Side-chain preferences of a minibinder for the bacterial ribonuclease P protein

The target was the protein component of bacterial ribonuclease P, the enzyme that matures the 5′ end of transfer RNA. Its site combined a helix, the face of a β-sheet and neighboring loops, forming a hydrophobic surface bordered largely by basic side chains.

The target sequence was: MAEYTLSKAERLNSKAMIERLFAGGNKSFPAFPLRVVYMWLDASEGEAPVSILISVPKKRFKRAVKRNLVKRRVREAYRKNKQLLTDALVAKNKRLVLAFIWLDNEIHPSAEIEGKVKRLLFHIMEKIE

The starting design, a helical binder of 83 residues, was: DDDEEESESSEKFFNFLAKLFRKFIKRKAASGGDGSKTKEEFKKYLRKQRKKYQRENPEEANEDFEEDFIDAFLDIFEQYLDN

Co-folded model of the target and the binder:
């Protein structure tokens, strides 16, 4: 159950966490149609190793149904592939704030999105060291 | 490499936007206000500051990722205001 779900603590949905994303020192990496912006934090008791946010700007899709579909596909891809990253962060006593940004005006198939999410997560894992 | 160089420019621009956010929020906290007016004020502020950034950093300017980041930044800011 917990292995395949995103907990509330894993979602970057509080003002405090968004303020952390905007504190400065962020890194960025593209894998079209996605880009990630991420920031390292010190581990803190009771906090998940990764907090995520998914941005699908209204400019990309005027209709909320399409934006929510894309968000759902990105969230699913992350949920299915996050374990190696979260394990590595715990082992190194580190924490991460992560934003996925959608860059295209087209909806992409779930399999393609998953491949790009995997590439983005692998990139971040390489930078832990 | 082109990927690594593009990433540095994009990181500089995003962190510039993050700095603008921090300045704007400090100023807005002092005045209070309507959430919808706050979003429009921030959007106007970003556009003004983007023009200044482009003038001061012509070699870093890249309209493609700048627009992508501004769009994402406004979306994230809206999420911030909604919470």
């Amino acid at each position: 159950m917990a292995e395949y779900t995103l907990s509330k603590a894993e979602r970057l949905n509080s003002k405090a966490m968004i303020e952390r994303l905007f504190a400065g020192g962020n890194k960025s990496f593209p894998a079209f149609p996605l880009r990630v912006v991420y920031m390292w934090l010190d581990a803190s008791e009771g906090e998940a190793p990764v907090s995520i946010l998914i941005s699908v700007p209204k400019k990309r899709f005027k209709r909320a149904v399409k934006r929510n579909l894309v968000k759902r596909r990105v969230r699913e891809a992350y949920r299915k592939n996050k374990q190696l990253l979260t394990d590595a962060l715990v082992a190194k006593n580190k924490r991460l704030v992560l934003a996925f940004i959608w860059l295209d005006n087209e909806i992409h198939p779930s399999a393609e999105i998953e491949g790009k999410v995997k590439r983005l997560l692998f990139h971040i894992m390489e930078k832990i060291e | 490499d082109d990927d690594e160089e593009e990433s540095e420019s994009s990181e500089k621009f995003f962190n510039f936007l993050a700095k603008l956010f921090r300045k704007f929020i400090k100023r807005k906290a002092a005045s209070g206000g309507d959430g919808s007016k706050t979003k429009e004020e921030f959007k106007k502020y970003l556009r003004k500051q983007r023009k200044k950034y482009q003038r001061e950093n012509p070699e870093e300017a890249n309209e493609d990722f700048e627009e992508d980041f501004i769009d994402a930044f406004l979306d994230i800011f809206e999420q911030y205001l909604d919470n």

All structures and effects on binding described here were computed, and are plausible estimates rather than measurements. Each trial mutated the best design so far, called the template, and was compared with it. Initially, the binder's first helix lay against target Phe22 and the following loop, while its third helix crossed the sheet.

The first trial put valine in place of binder Glu6, lysine in place of Arg22 and glutamate in place of Asp75. In their presence, predicted binding was greatly diminished. In the template, Glu6 formed a salt bridge with target Arg35, Arg22 hydrogen-bonded to the target backbone, and Asp75 to target Ser55. The variant could not be placed reliably, so it was unclear which change mattered.

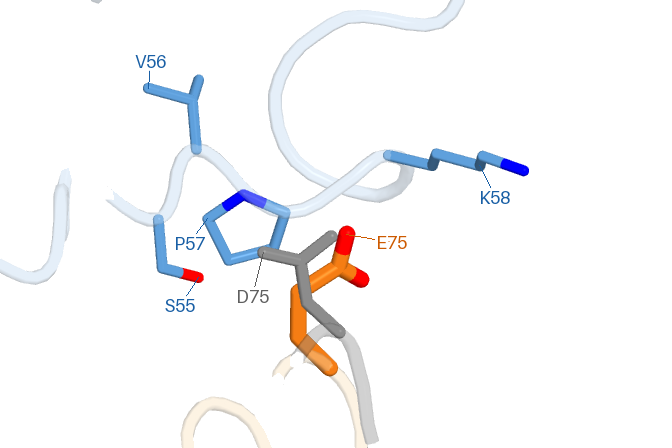
Glutamate in place of binder Asp75 near target Ser55 and Pro57, with the old side chain gray, the new one orange and target residues blue. In every panel, a dashed line is a polar contact in that particular model; the discussion ignores those that don't recur across predictions.

The second trial put lysine in place of binder Ala29 and tryptophan in place of Tyr80. Relative to the template, the pair strengthened the modelled association. Lys29 gave the first helix a salt bridge to target Glu19, where alanine had made no lasting contact. On the third helix, Trp80 preserved tyrosine's packing against target Lys15, Ile18 and Glu19 and its hydrogen bond to that glutamate, while the backbones of Trp80 and binder Leu81 now bonded to target Lys15. The complementary charge, the broader ring or both may have helped, and both mutations were carried forward.

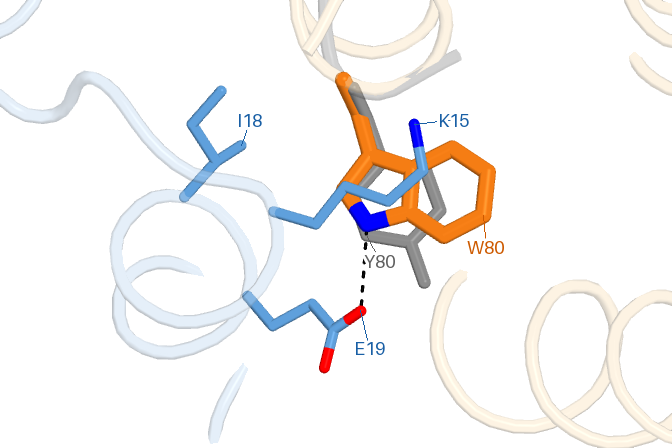
Tryptophan in place of binder Tyr80, with target Lys15, Ile18 and Glu19.

For alanine in place of binder Asp68 and arginine in place of Gln79, both on the third helix, the predicted verdict was neutral, and the template was retained. Ala68 gave up a salt bridge to target Arg60 but still rested against target Leu103. Arg79 kept glutamine's contacts with target Leu53 and Ile54, although it brought a like charge near target Lys71. The lost bridge seemed dispensable, or was offset by a new one between binder Glu11 and target Arg35.

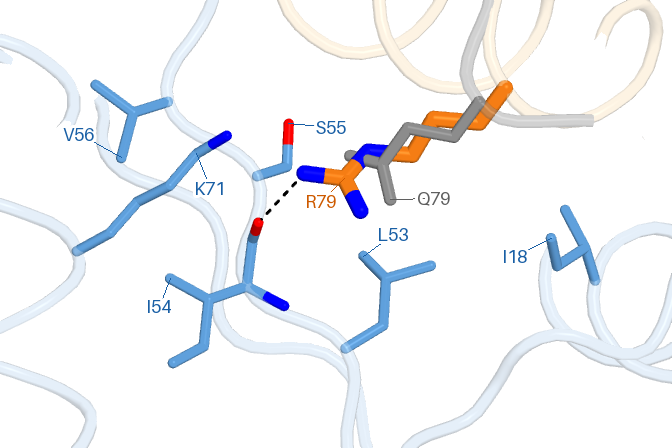
Arginine in place of binder Gln79, with target Leu53, Ile54 and Lys71.

Introducing leucine in place of binder Ile25 and glycine in place of Asp75 was predicted to lower binding sharply. Leu25 lost contact with target Glu19, and Gly75 neither bonded to target Ser55 nor packed against target Pro57. Glycine may also have loosened the third helix.

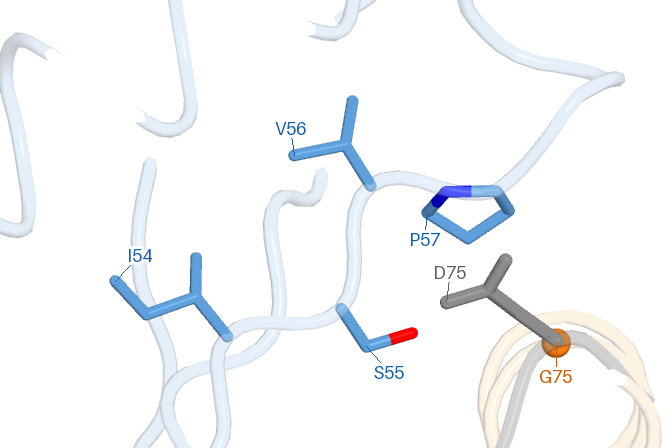
Glycine in place of binder Asp75, with target Ser55 and Pro57.

With asparagine in place of binder Asp75 and leucine in place of Ile76, computed binding appeared greatly diminished. Asn75, similar in shape but uncharged, only grazed the target and lost the hydrogen bond. Leu76 stayed on target Phe22 but exchanged the target's Leu53 and Ser55 for its Ile18. Together, these conservative mutations apparently eased the helix away from the strand.

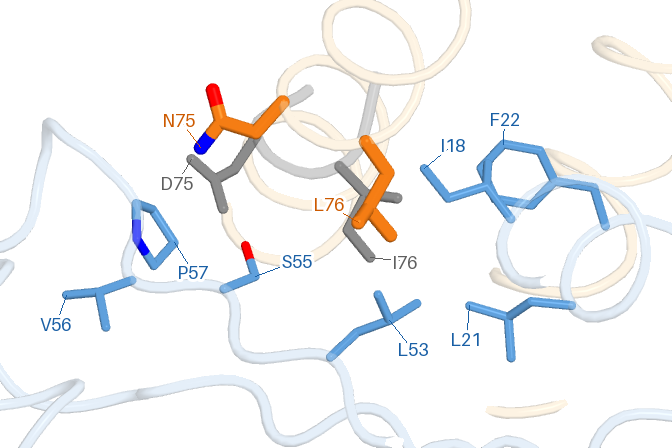
Asparagine in place of binder Asp75 and leucine in place of Ile76, with target Ile18, Phe22, Leu53 and Ser55.

The next trial put isoleucine in place of binder Phe73 and lysine in place of Trp80. Relative to the template, they severely weakened the predicted association. No dependable arrangement emerged. Phe73 had lain against target Phe22 and Trp80 along the same target helix, so lost aromatic packing was a plausible cause.

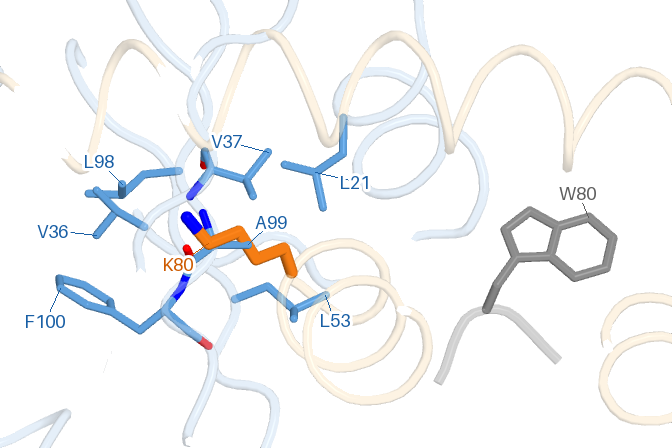
Lysine in place of binder Trp80, overlaid on the template's pose, with target Leu21, Val37 and Leu53.

For tyrosine in place of binder Phe14 and serine in place of Asp75, the computed verdict was strongly unfavorable. On the first helix, Phe14 had touched target Phe22, Asn26 and Val37, whereas tyrosine kept only the valine. Ser75 still bonded to target Ser55 and touched target Pro57. The added ring hydroxyl may have suited the hydrophobic surface poorly, or aspartate's charge may have mattered beyond its hydrogen bond.

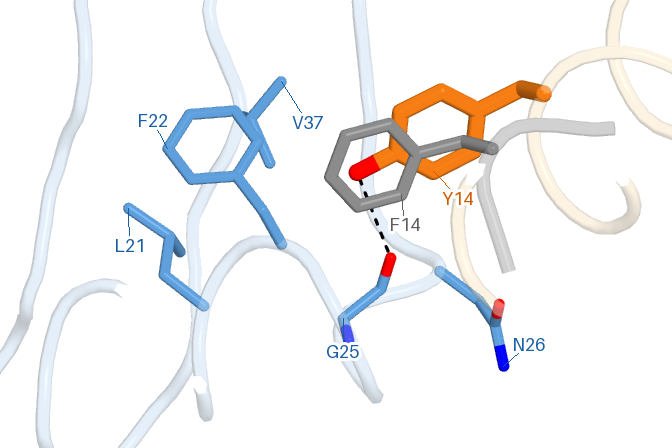
Tyrosine in place of binder Phe14, with target Phe22, Asn26 and Val37.

Introducing serine in place of binder Asp1 and tryptophan in place of Phe14 left predicted binding essentially intact, and neither was adopted. Position 1 had no stable contact before or after. Trp14 retained phenylalanine's packing and hydrogen-bonded to the backbone of target Leu21, suggesting room for a larger ring whose polar group finds a partner.

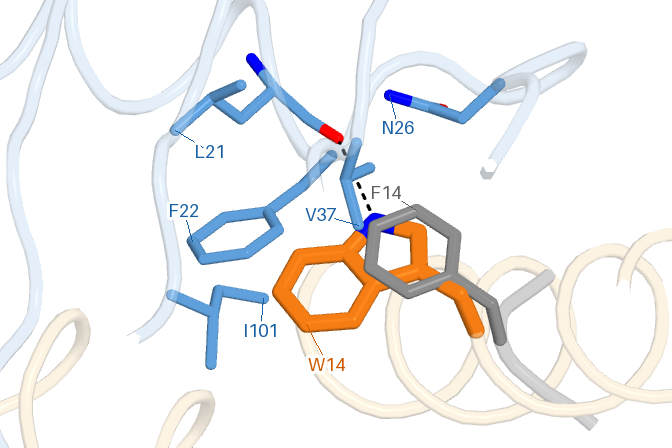
Tryptophan in place of binder Phe14, with target Leu21, Phe22, Asn26 and Val37.

In the presence of isoleucine in place of binder Arg22, glutamate in place of Ala72 and tryptophan in place of Phe73, modelled binding fell steeply. The complex was too uncertain for its contacts to be interpreted. Isoleucine could not reproduce arginine's side-chain hydrogen bonding, glutamate put a charge where alanine had met target Ile101, and tryptophan might have crowded target Phe22. Any of these could have contributed.

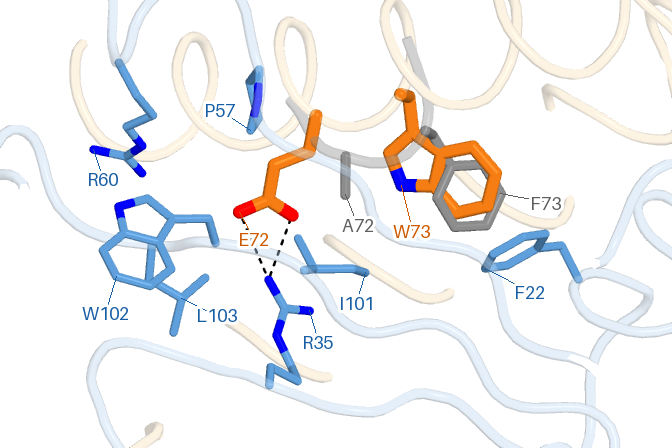
Glutamate in place of binder Ala72 and tryptophan in place of Phe73, with target Phe22 and Ile101.

Relative to the template, leucine in place of binder Glu6 and lysine in place of Glu11 greatly weakened the computed association. In the N-terminal loop, Leu6 lost the salt bridge to target Arg35 and the contacts with target Ser28 and Phe29. Lys11 lost contact with target Lys27, perhaps through charge repulsion. The binder shifted, and its Asn15 no longer bonded to the target backbone.

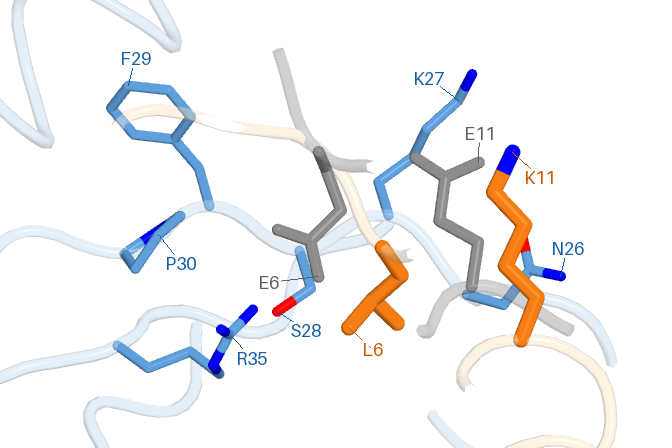
Leucine in place of binder Glu6 and lysine in place of Glu11, with target Lys27, Ser28 and Arg35.

For histidine in place of binder Phe14, tryptophan in place of Phe21 and valine in place of Ile76, the predicted verdict was strongly unfavorable. All the original side chains had touched target Phe22. Changing their size and polarity together probably spoiled that fit, although no trustworthy structure was available to show it.

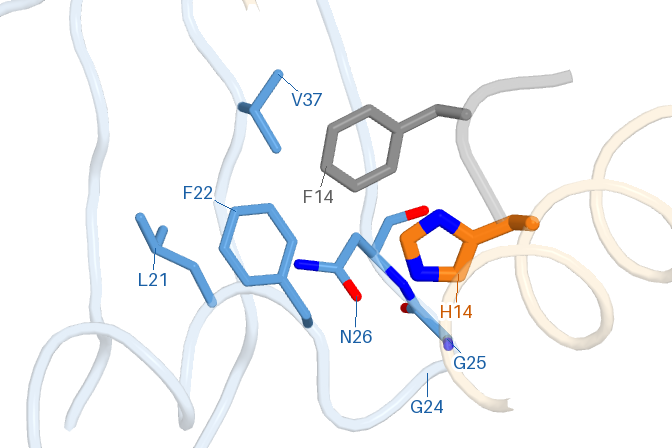
Histidine in place of binder Phe14, overlaid on the template's pose, with target Phe22, Asn26 and Val37.

Introducing leucine in place of binder Asp1, glycine in place of Lys29 and methionine in place of Ile76 was expected to lower binding. Position 1 again made no lasting contact, and Gly29 forfeited the salt bridge to target Glu19. Like leucine earlier, Met76 gained target Ile18 and lost target Ser55, though it kept target Leu53. This suggested that isoleucine's shape suited the strand, but the lost bridge could equally have explained the decline.

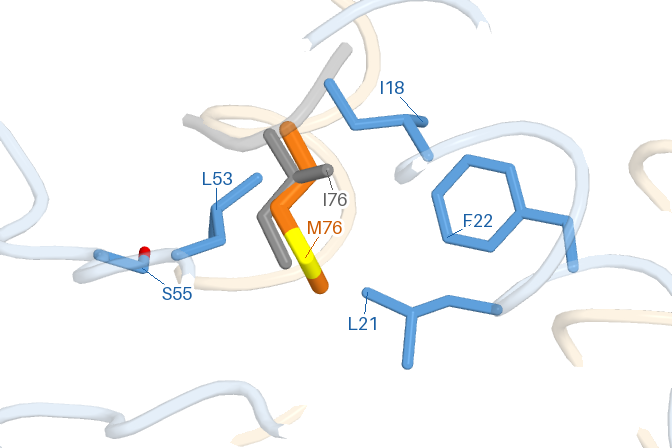
Methionine in place of binder Ile76, with target Ile18, Phe22, Leu53 and Ser55.

With leucine in place of binder Glu5, glycine in place of Phe21 and serine in place of Asp68, predicted binding appeared diminished. Leu5 lost only a glancing contact. Gly21 had no ring to lay against target Glu19 and Phe22, and Ser68 scarcely reached target Arg60 and Leu103. Because the salt bridge from position 68 had earlier seemed dispensable, reduced packing or helix stability was the likelier explanation.

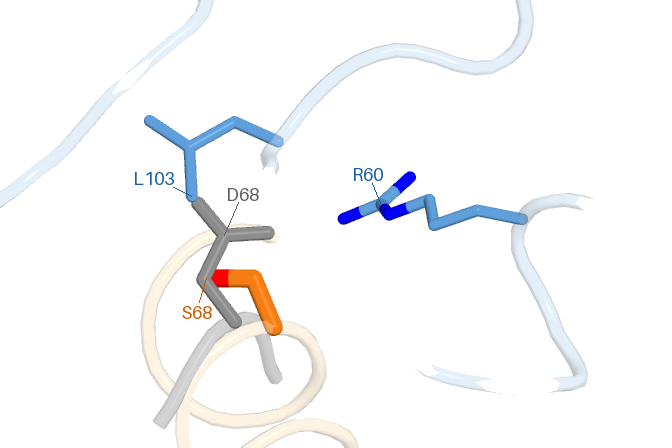
Serine in place of binder Asp68, with target Arg60 and Leu103.

Relative to the template, lysine in place of binder Glu6 and glutamine in place of Asn83 did not appreciably alter the modelled association, and neither was kept. Lys6 disengaged from the target, while the terminal Gln83 extended its contact from the target's Ser14 to its Asn13, Lys15 and Ile18. Either these effects cancelled, or the loss of Glu6 was not the main cause of the earlier declines.

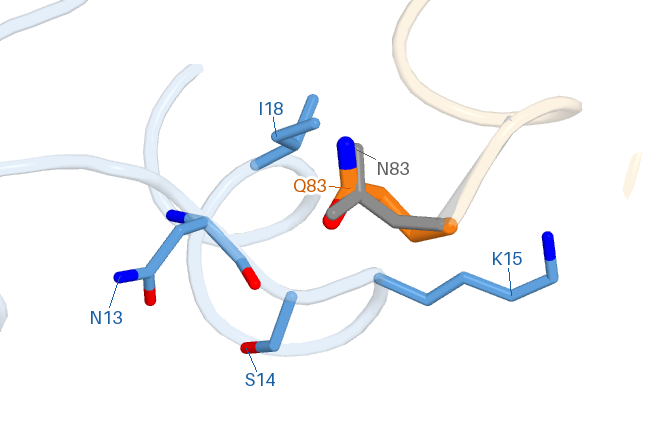
Glutamine in place of binder Asn83, with target Asn13, Ser14, Lys15 and Ile18.

For glycine in place of binder Ala72 and aspartate in place of Glu78, the computed verdict was unfavorable. Gly72 made a backbone hydrogen bond to target Ser55 but lacked the methyl group that had met target Ile101. Asp78 kept its charge yet lost the salt bridge to target Lys58, presumably because it was too short.

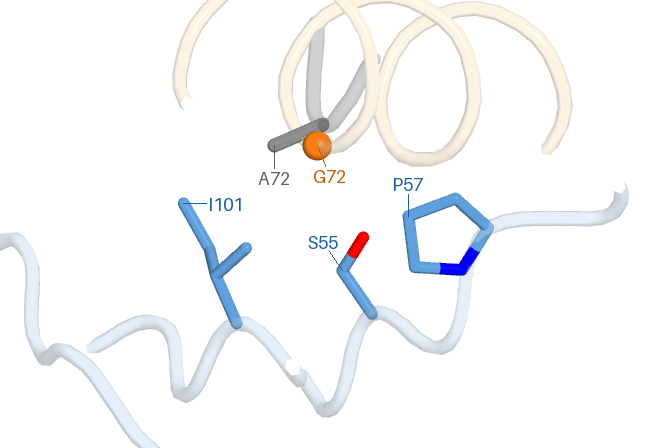
Glycine in place of binder Ala72, with target Ser55, Pro57 and Ile101.

Introducing glutamate in place of both binder Ser10 and Ala18, with alanine in place of Asp68, was predicted to raise binding, and all three were adopted. Glu18 kept alanine's contact with target Phe22 and also reached target Gly24. Glu10, like serine, only brushed target Arg35, and Ala68 again lost its salt bridge while touching target Leu103. Binder Phe14 moved from the target's Phe22 and Asn26 to its Arg35 and Ile101. This repacking, or a more acidic first helix facing a basic protein, may have helped, but no mutation could be credited alone.

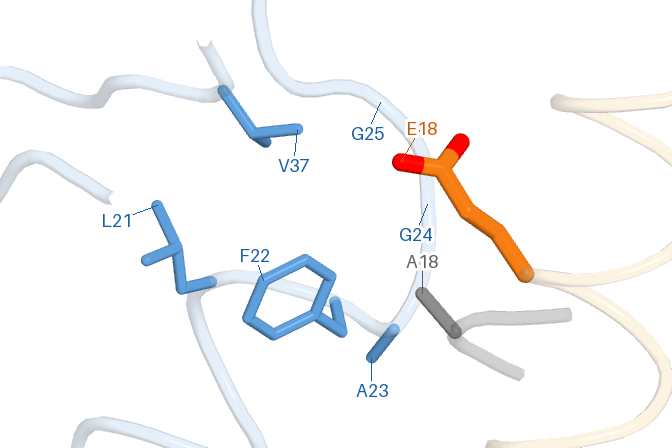
Glutamate in place of binder Ala18, with target Phe22 and Gly24.

This variant was the best overall, with a confidently modelled interface and better predicted binding than the start. It carried the new residues Glu10, Glu18, Lys29, Ala68 and Trp80.

Its sequence was: DDDEEESESEEKFFNFLEKLFRKFIKRKKASGGDGSKTKEEFKKYLRKQRKKYQRENPEEANEDFEEAFIDAFLDIFEQWLDN

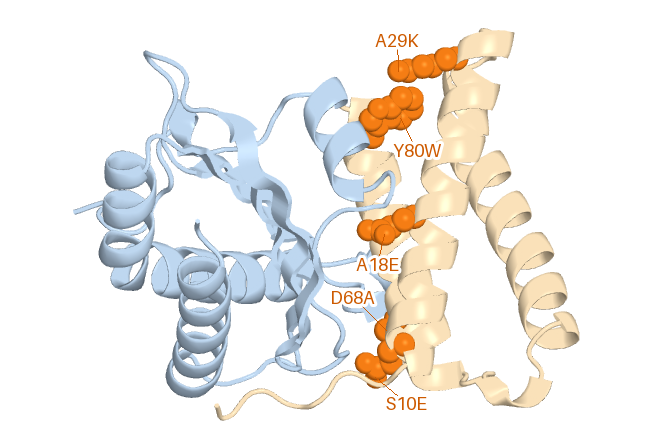
The final complex, with the target pale blue, the binder pale orange and side chains that differ from the start as orange spheres.

Although mutations were always tested in groups, the predictions favored a recognizable design. Its center was hydrophobic, with binder Phe21, Phe73 and Ile76 around target Phe22, phenylalanine or tryptophan at position 14 over target Val37, and Trp80 along the target helix. Around this center they favored Asp75 bonding to target Ser55, Arg22 bonding to the target backbone, and charged side chains long enough to reach their partners, namely Lys29 for target Glu19 and Glu78 for target Lys58. Glutamates at binder positions 10 and 18 were favored together with alanine at 68, and alanine was preferred at 72. The changes to avoid, by the same predictions, were glycine in the contacting helices, removal of central aromatic rings, replacement of Asp75 or Ile76 even by close relatives, and possibly a positive charge facing target Lys27.